A binder for this site has to solve a mixed chemical problem: the target's strands expose greasy side chains among acids and bases, so covering the former risks burying the latter without a partner. The target is a bacterial oxidoreductase C-terminal domain-containing protein, and the binder is a nanobody, numbered sequentially along its chain. All structures and binding changes here are computed predictions, not measurements.

Target sequence: MPWQWSDQYDLKLQMAGIKNECDRTVLRGAPSSQRFCIFHLKEDRLHCVEAINSPQEFASGKQFIAAGARIDVERLGNPAVPLNDAIA

Starting nanobody: QVQLQESGGGLVQAGGSLRLSCAASGRGLNFLLMGWFRQAPGKEREFVAAVEWEKGFTYYADSVKGRFTISRDNAKNTVFLQMNSLKPEDTAVYYCAGYDYLTRGSDNYVRLYWGKGTQVTVSS

Predicted structure:
């Protein structure tokens, strides 16, 4: 079975916040890249970040959660927009 | 071990429809996402659609928006791809993917699983 174990990919996950009762999720980044985030929002405020191999976005997500920052959802989902520019 | 089993591929004329299914089996399944990727001859594997597992929010590649619909049945750990208005450009091997939560020691991971793929061929 030499090849099968080398094809399993464990992607590092960093999580902060609580995703219960969130009313929207936003995907940032391409799942095909194995580097992406899922952001969980309630009423346009970030409540949880799940970051896959994305430590800088995880750190920013924690700051947004702590600050109660209001989020521009369209900018958050666009990886060409710097993450700090998604704060309203 | 997690296994992903695709079904529903085949040959269809342009303008037609197909419905793909992918059933996940294994112990302790807890998905972040399940979805579909495709690979045409001579091209890189590309994202098609995904569903966030807990709440069912969906994501689509621009090339399939409005034509494809992803859905899921949580109780059966199964994801579906309804493909309407098929074009020859949709010809590819379609792969199911599952992103399963995994904790190892004090660290958290997502383990990525792939199905073996199902061929979709759209003739003009």
């Amino acid at each position: 079975m030499p090849w099968q174990w080398s094809d399993q990919y464990d992607l590092k996950l960093q999580m902060a916040g609580i995703k219960n009762e969130c009313d929207r999720t936003v995907l940032r980044g391409a799942p095909s890249s194995q580097r992406f985030c899922i952001f969980h929002l309630k009423e346009d405020r970030l409540h949880c970040v799940e970051a896959i191999n994305s430590p800088q976005e995880f750190a920013s997500g924690k700051q947004f959660i702590a600050a109660g920052a209001r989020i521009d959802v369209e900018r958050l989902g666009n990886p060409a927009v710097p993450l700090n520019d998604a704060i309203a | 071990q997690v296994q992903l089993q695709e079904s529903g591929g085949g040959l269809v004329q342009a303008g037609g429809s197909l419905r793909l299914s992918c059933a996940a089996s294994g112990r302790g399944l807890n998905f972040l996402l399940m979805g579909w990727f495709r690979q045409a001859p001579g091209k890189e594997r590309e994202f098609v659609a995904a569903v966030e597992w807990e709440k069912g929010f969906t994501y689509y590649a621009d090339s399939v928006k409005g034509r494809f619909t992803i859905s899921r049945d949580n109780a059966k750990n199964t994801v579906f791809l309804q493909m309407n208005s098929l074009k020859p450009e949709d010809t590819a091997v379609y792969y199911c993917a599952g992103y399963d939560y995994l904790t190892r020691g004090s660290d958290n991971y997502v383990r990525l699983y792939w199905g073996k793929g199902t061929q979709v061929t759209v003739s003009s």

The reference is the best design so far, initially this nanobody.

## Round 1

For the Y101F and L112Y variant, binding probably deteriorates sharply. In CDR3, Tyr101 hydrogen-bonds to target Lys19 and Glu50; phenylalanine lacks the hydroxyl and touches only target Leu13 and Met15. Tyr112 keeps a backbone bond to target Tyr9 but loses the packing there. Stranding two charges may be costly.

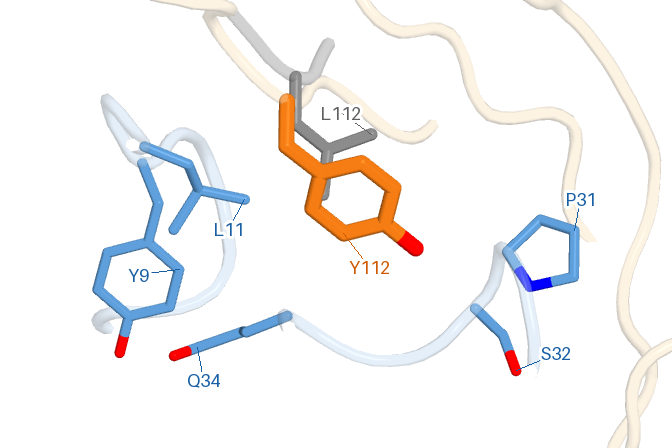
L112Y near target Tyr9 and Leu11, with the old side chain gray, the new orange and target residues blue. The close-ups each come from a single predicted structure, whose polar contacts are dashed; the text goes by what most predictions agree on, which may be fewer bonds.

## Round 2

Introduced into the reference, K55L, Y59F and Y99R produce a large predicted loss in binding. No reliable pose emerges, so the cause is uncertain. In CDR2, Lys55 only grazes the target, while Tyr59 hydrogen-bonds to target Thr25. CDR3's Tyr99 rests on target Leu11 and Phe36, plausibly poor surroundings for arginine's charge.

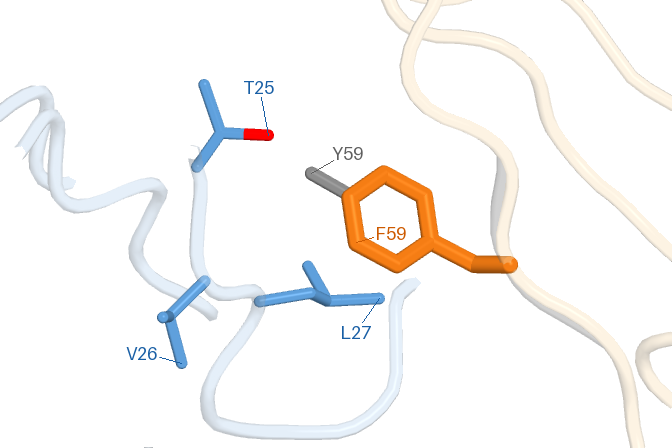
Y59F, laid onto the earlier pose, near target Thr25 and Leu27.

## Round 3

Now, when it comes to F57T and Y101R, predicted binding gets better. CDR2's Thr57 trades a ring's packing on target Asp23, Arg24 and Thr25 for a hydrogen bond to Thr25. Arg101 forms a salt bridge with target Glu50, despite the like charge of target Lys19 nearby. Either polar pairing could explain the gain, and both replacements enter the reference.

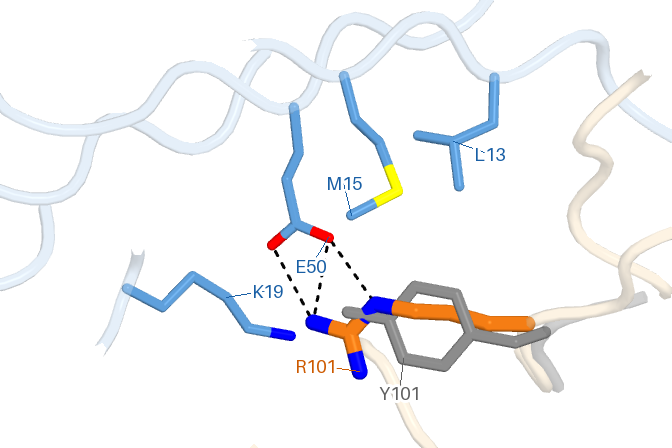
Y101R near target Lys19 and Glu50.

## Round 4

With L32I, E54I, Y59F and R101K, binding probably deteriorates. CDR1's Leu32 sits against target Phe36, Ile38 and Ile52, whereas isoleucine hardly reaches this patch. Ile54 in CDR2 gives up a salt bridge to target Lys19, and Phe59 a hydrogen bond to the backbone of target Leu27. Lys101, though still positive, leaves target Glu50 for Leu13 and Met15.

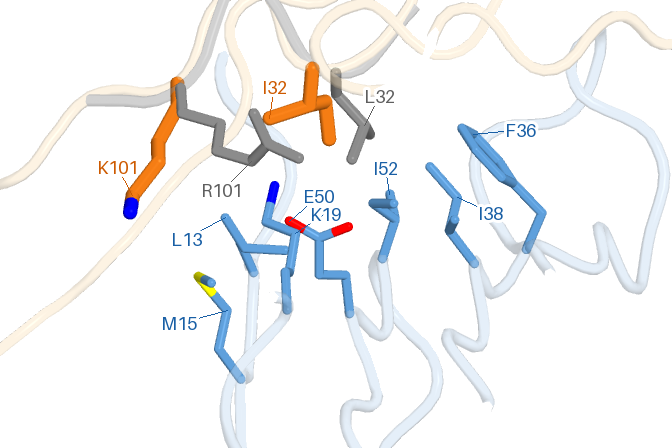
L32I and R101K near target Leu13, Ile38 and Glu50.

## Round 5

Together, E52I, K55T, Y99F and L102I produce a predicted gain in binding. In CDR2, the binder's Ile52 surrenders a hydrogen bond to target Thr25 but packs on both Thr25 and Ile38, while Thr55 supplies a new bond to Thr25. Phe99 loses its hydrogen bond to the backbone of target Pro31, instead packing there and on Phe36. Ile102 scarcely participates. Better nonpolar coverage may be the benefit, and all four are carried forward.

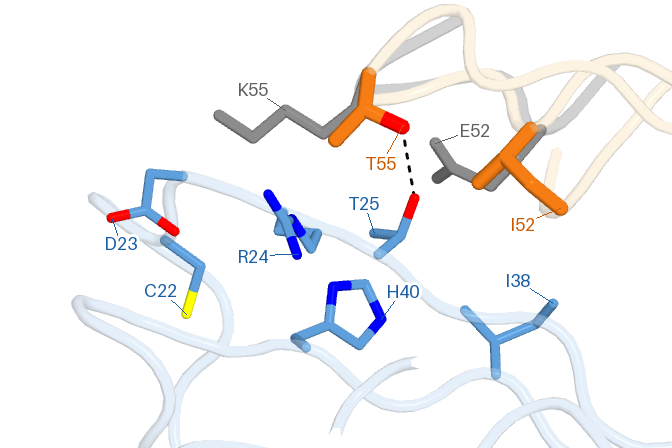
K55T and E52I near target Thr25 and Ile38.

## Round 6

As for A50H and R104S, predicted binding stays about where it was. CDR2's His50 settles against target Pro31, which alanine only brushes, while CDR3's Ser104 abandons a salt bridge to target Asp10. That bridge may be dispensable, or new contacts, including backbone bonds to target Asp7 and Tyr9, may compensate. The reference is unchanged.

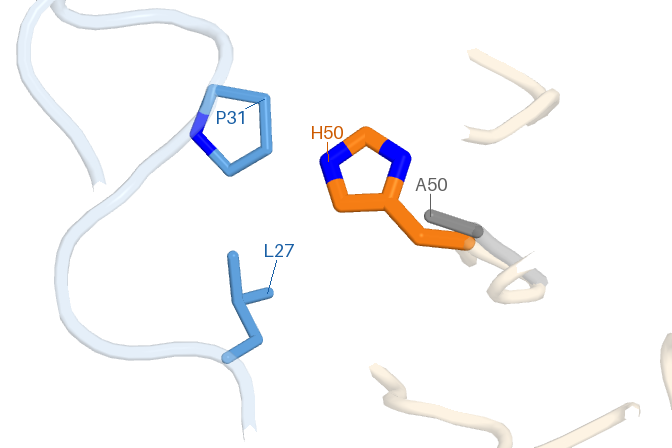
A50H near target Leu27 and Pro31.

## Round 7

For the L33N, V110T and L112R variant, binding probably deteriorates greatly. CDR1's Asn33 loses leucine's packing on target Phe36. Thr110 retains the backbone bond to target Leu11 but no longer covers Leu13. Arg112 gains a salt bridge to target Asp7, which apparently cannot offset putting polar groups on greasy surfaces.

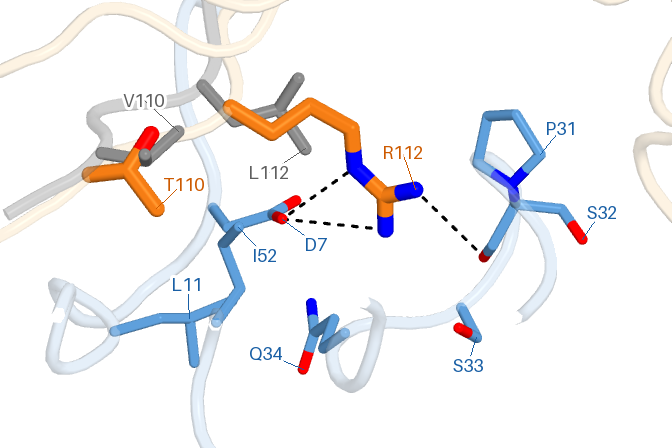
L112R and V110T near target Asp7 and Leu11.

## Round 8

Introduced into the reference, A50I, I52Y and R111E produce a large predicted loss in binding. Ile50 makes little contact. Tyr52 leaves target Thr25 and hydrogen-bonds to Lys19 and Glu50. CDR3's Glu111 forfeits the salt bridge to target Asp10, and an acid near that acid may outweigh the new bonds.

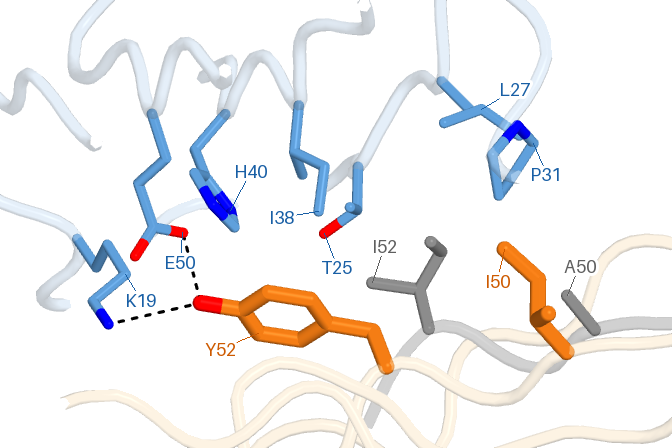
I52Y and A50I near target Lys19, Pro31 and Glu50.

## Round 9

When it comes to F99V, R101W and V110A, predicted binding gets much worse, with no dependable pose to inspect. The replacements shrink the groups covering target Pro31, Phe36 and Leu13 and remove the charge paired with target Glu50. Any of these could matter.

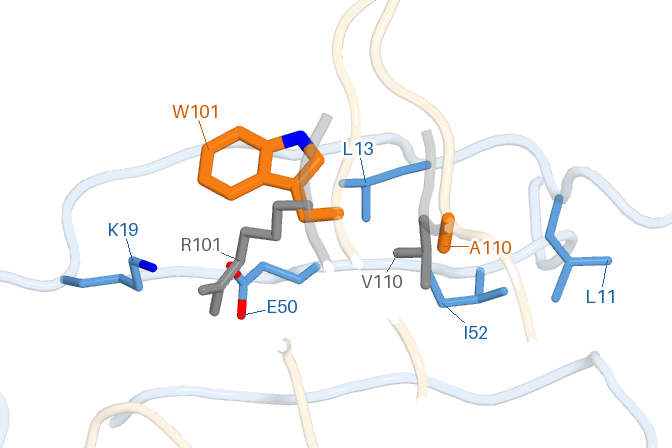
V110A and R101W near target Leu11, Leu13 and Glu50.

## Round 10

With E54D, N108A and L112I, binding probably improves. The shorter Asp54 keeps the salt bridge to target Lys19 and adds packing on His40. CDR3's Ala108 preserves asparagine's backbone bond and packing with target Leu13, so the amide appears unnecessary. Ile112 packs on target Leu11, whereas leucine merely skims target Trp3. A snugger fit is plausible, and all three join the reference.

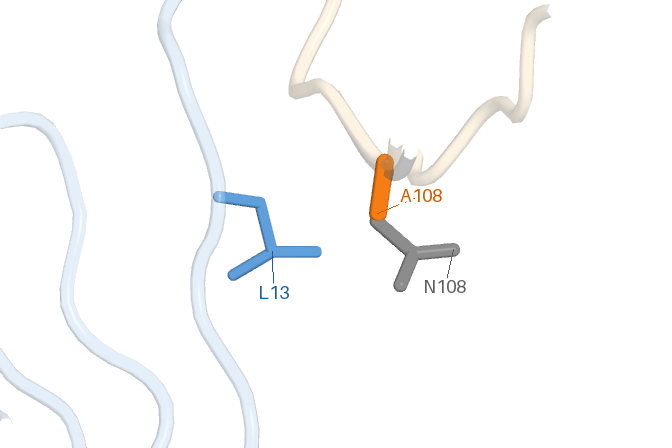
N108A beside target Leu13.

## Round 11

Together, L32F, T55R, A108N and I112D produce a large predicted loss in binding. Of leucine's target partners, Phe36, Ile38, Glu50 and Ile52, Phe32 retains only Ile38. Asp112 exchanges packing on target Leu11 for a hydrogen bond to Gln34. Arg55 still bonds to target Thr25, and Asn108 to Leu13, so suspicion falls on the lost nonpolar contacts.

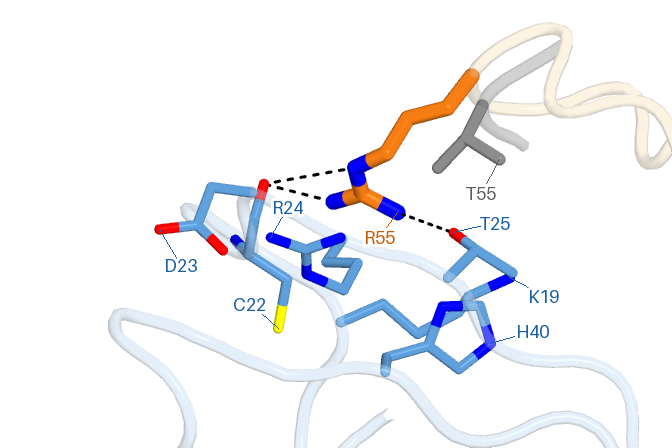
T55R near target Cys22, Arg24 and Thr25.

## Round 12

As for L32F, R104Y, D107N and R111K, predicted binding gets far worse. Phe32 keeps leucine's partners this time, but the binder's Leu33 slips off target Phe36. The CDR3 replacements erase the salt bridges from positions 104 and 111 to target Asp10 and from 107 to target Lys12. Even lysine, with arginine's charge, turns to target Gln8.

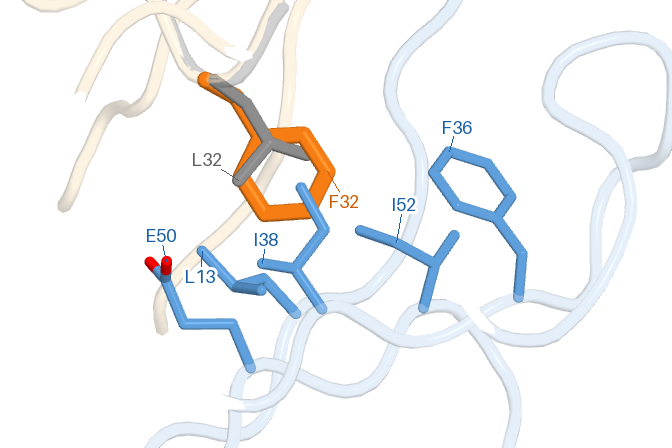
L32F near target Phe36, Ile38 and Ile52.

## Round 13

For the T57I, R104G, Y109L and I112L variant, binding probably deteriorates severely. Ile57 cannot hydrogen-bond to target Thr25, and Gly104 releases target Asp10. CDR3's Tyr109 lies across target Asp10, Leu11 and Lys12, a stretch that leucine hardly touches. Leu112 leaves target Leu11 for Tyr9 and Gln34. Since round 6 tolerates losing Arg104, the other changes seem likelier causes.

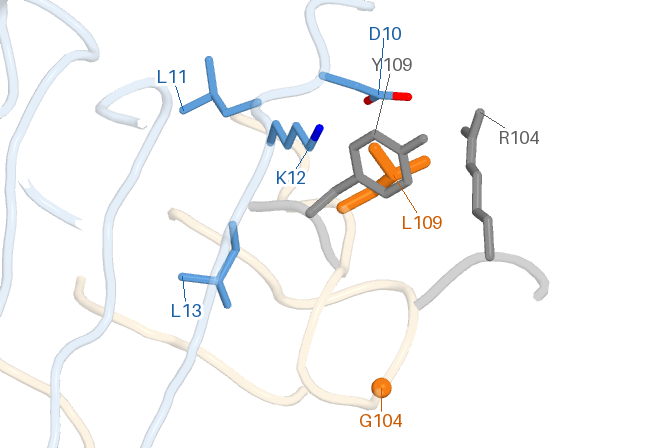
Y109L and R104G near target Asp10, Leu11 and Lys12.

## Round 14

Introduced into the reference, D54K, A108M, R111A and I112V produce a predicted loss in binding. Lys54 reaches only the backbone of target Lys19, and Ala111 cannot pair with target Asp10. Met108 adds packing on target Met15 and Val112 stays on Leu11, so the broken salt bridges are the more natural explanation.

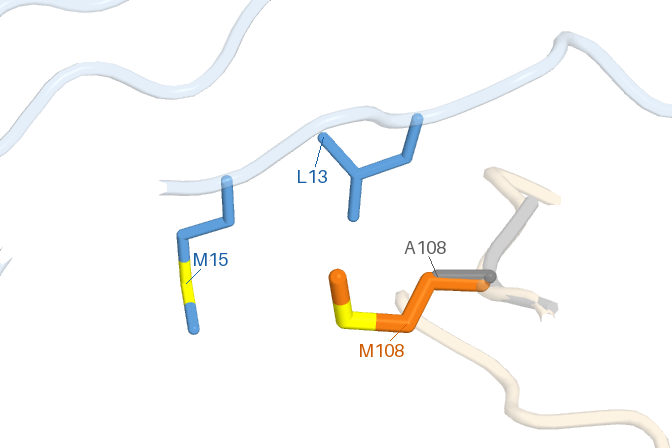
A108M near target Leu13 and Met15.

## Round 15

When it comes to L32F, I52E, T55G and T57Y, predicted binding gets much worse. Phe32 makes only glancing contact with target Ile38, and Glu52 swaps nonpolar packing for a like charge near target Glu50. Gly55 and Tyr57 both give up hydrogen bonds to target Thr25, although the tyrosine packs there.

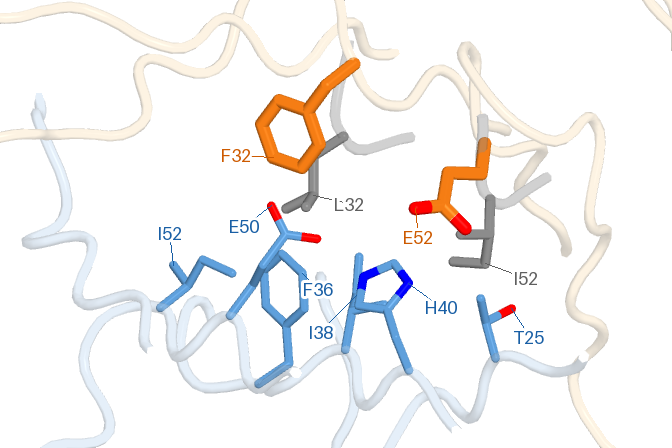
I52E and L32F near target Ile38 and Glu50.

## Round 16

With L32F, I52T, D54E and A108N, binding probably deteriorates sharply. Thr52 hydrogen-bonds to target Thr25 but leaves Ile38. Glu54 touches target Lys19 without a salt bridge, while Asn108 keeps alanine's contacts. Phe32 holds leucine's partners, yet Leu33 loses target Phe36, as in every Phe32 variant. The ring may displace its neighbor, though it is never tested alone.

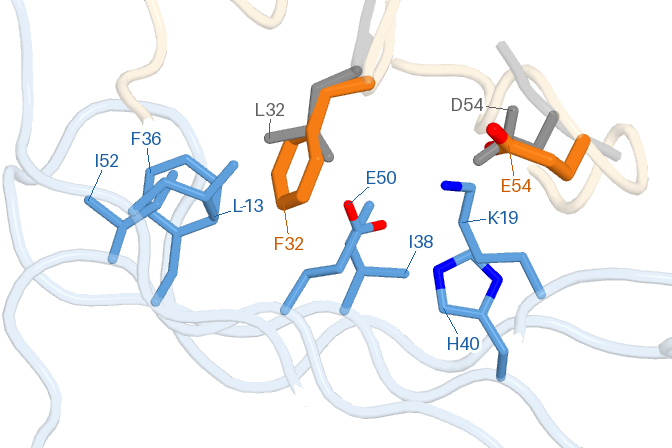
L32F and D54E near target Lys19, Phe36 and His40.

## What the target wants

The best design comes from round 10 and is predicted to bind far better than the start, with a confidently modelled interface. It carries E52I, E54D, K55T, F57T, Y99F, Y101R, L102I, N108A and L112I.

Final nanobody: QVQLQESGGGLVQAGGSLRLSCAASGRGLNFLLMGWFRQAPGKEREFVAAVIWDTGTTYYADSVKGRFTISRDNAKNTVFLQMNSLKPEDTAVYYCAGFDRITRGSDAYVRIYWGKGTQVTVSS

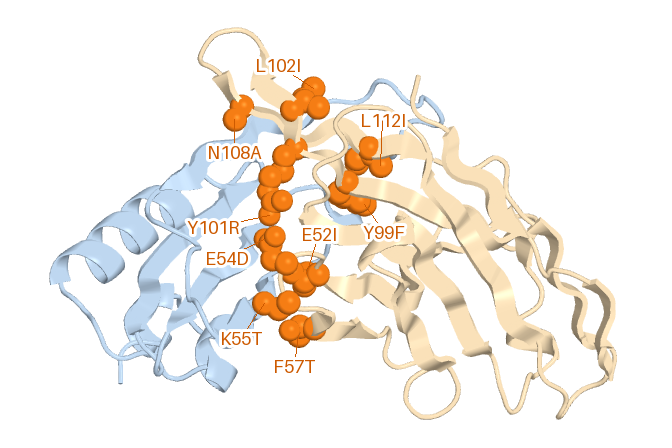
The final complex, target pale blue and binder pale orange, with changed side chains as orange spheres.

Because replacements always come in groups, individual preferences are inferences. The predictions favor nonpolar coverage of target Pro31, Phe36, Ile38 and Ile52, shared among the binder's Leu32, Leu33, Ile52 and Phe99. They also favor CDR3 lying along target Asp10 to Leu13, with backbone bonds from Ala108 and Val110 and packing from Tyr109 and Ile112.

Around these patches, the favored side chains are specific polar partners: Arg101 for target Glu50, Asp54 for target Lys19, Arg111 for target Asp10, and small hydroxyl-bearing threonines at 55 and 57 for target Thr25. Asp107 pairs with target Lys12, while Arg104 looks more negotiable.

The predictions argue against phenylalanine at binder position 32, polar groups at 33 or 110, and charge reversals at 54 or 111. Even lysine for arginine can lose a salt bridge, so reach and shape deserve as much attention as charge.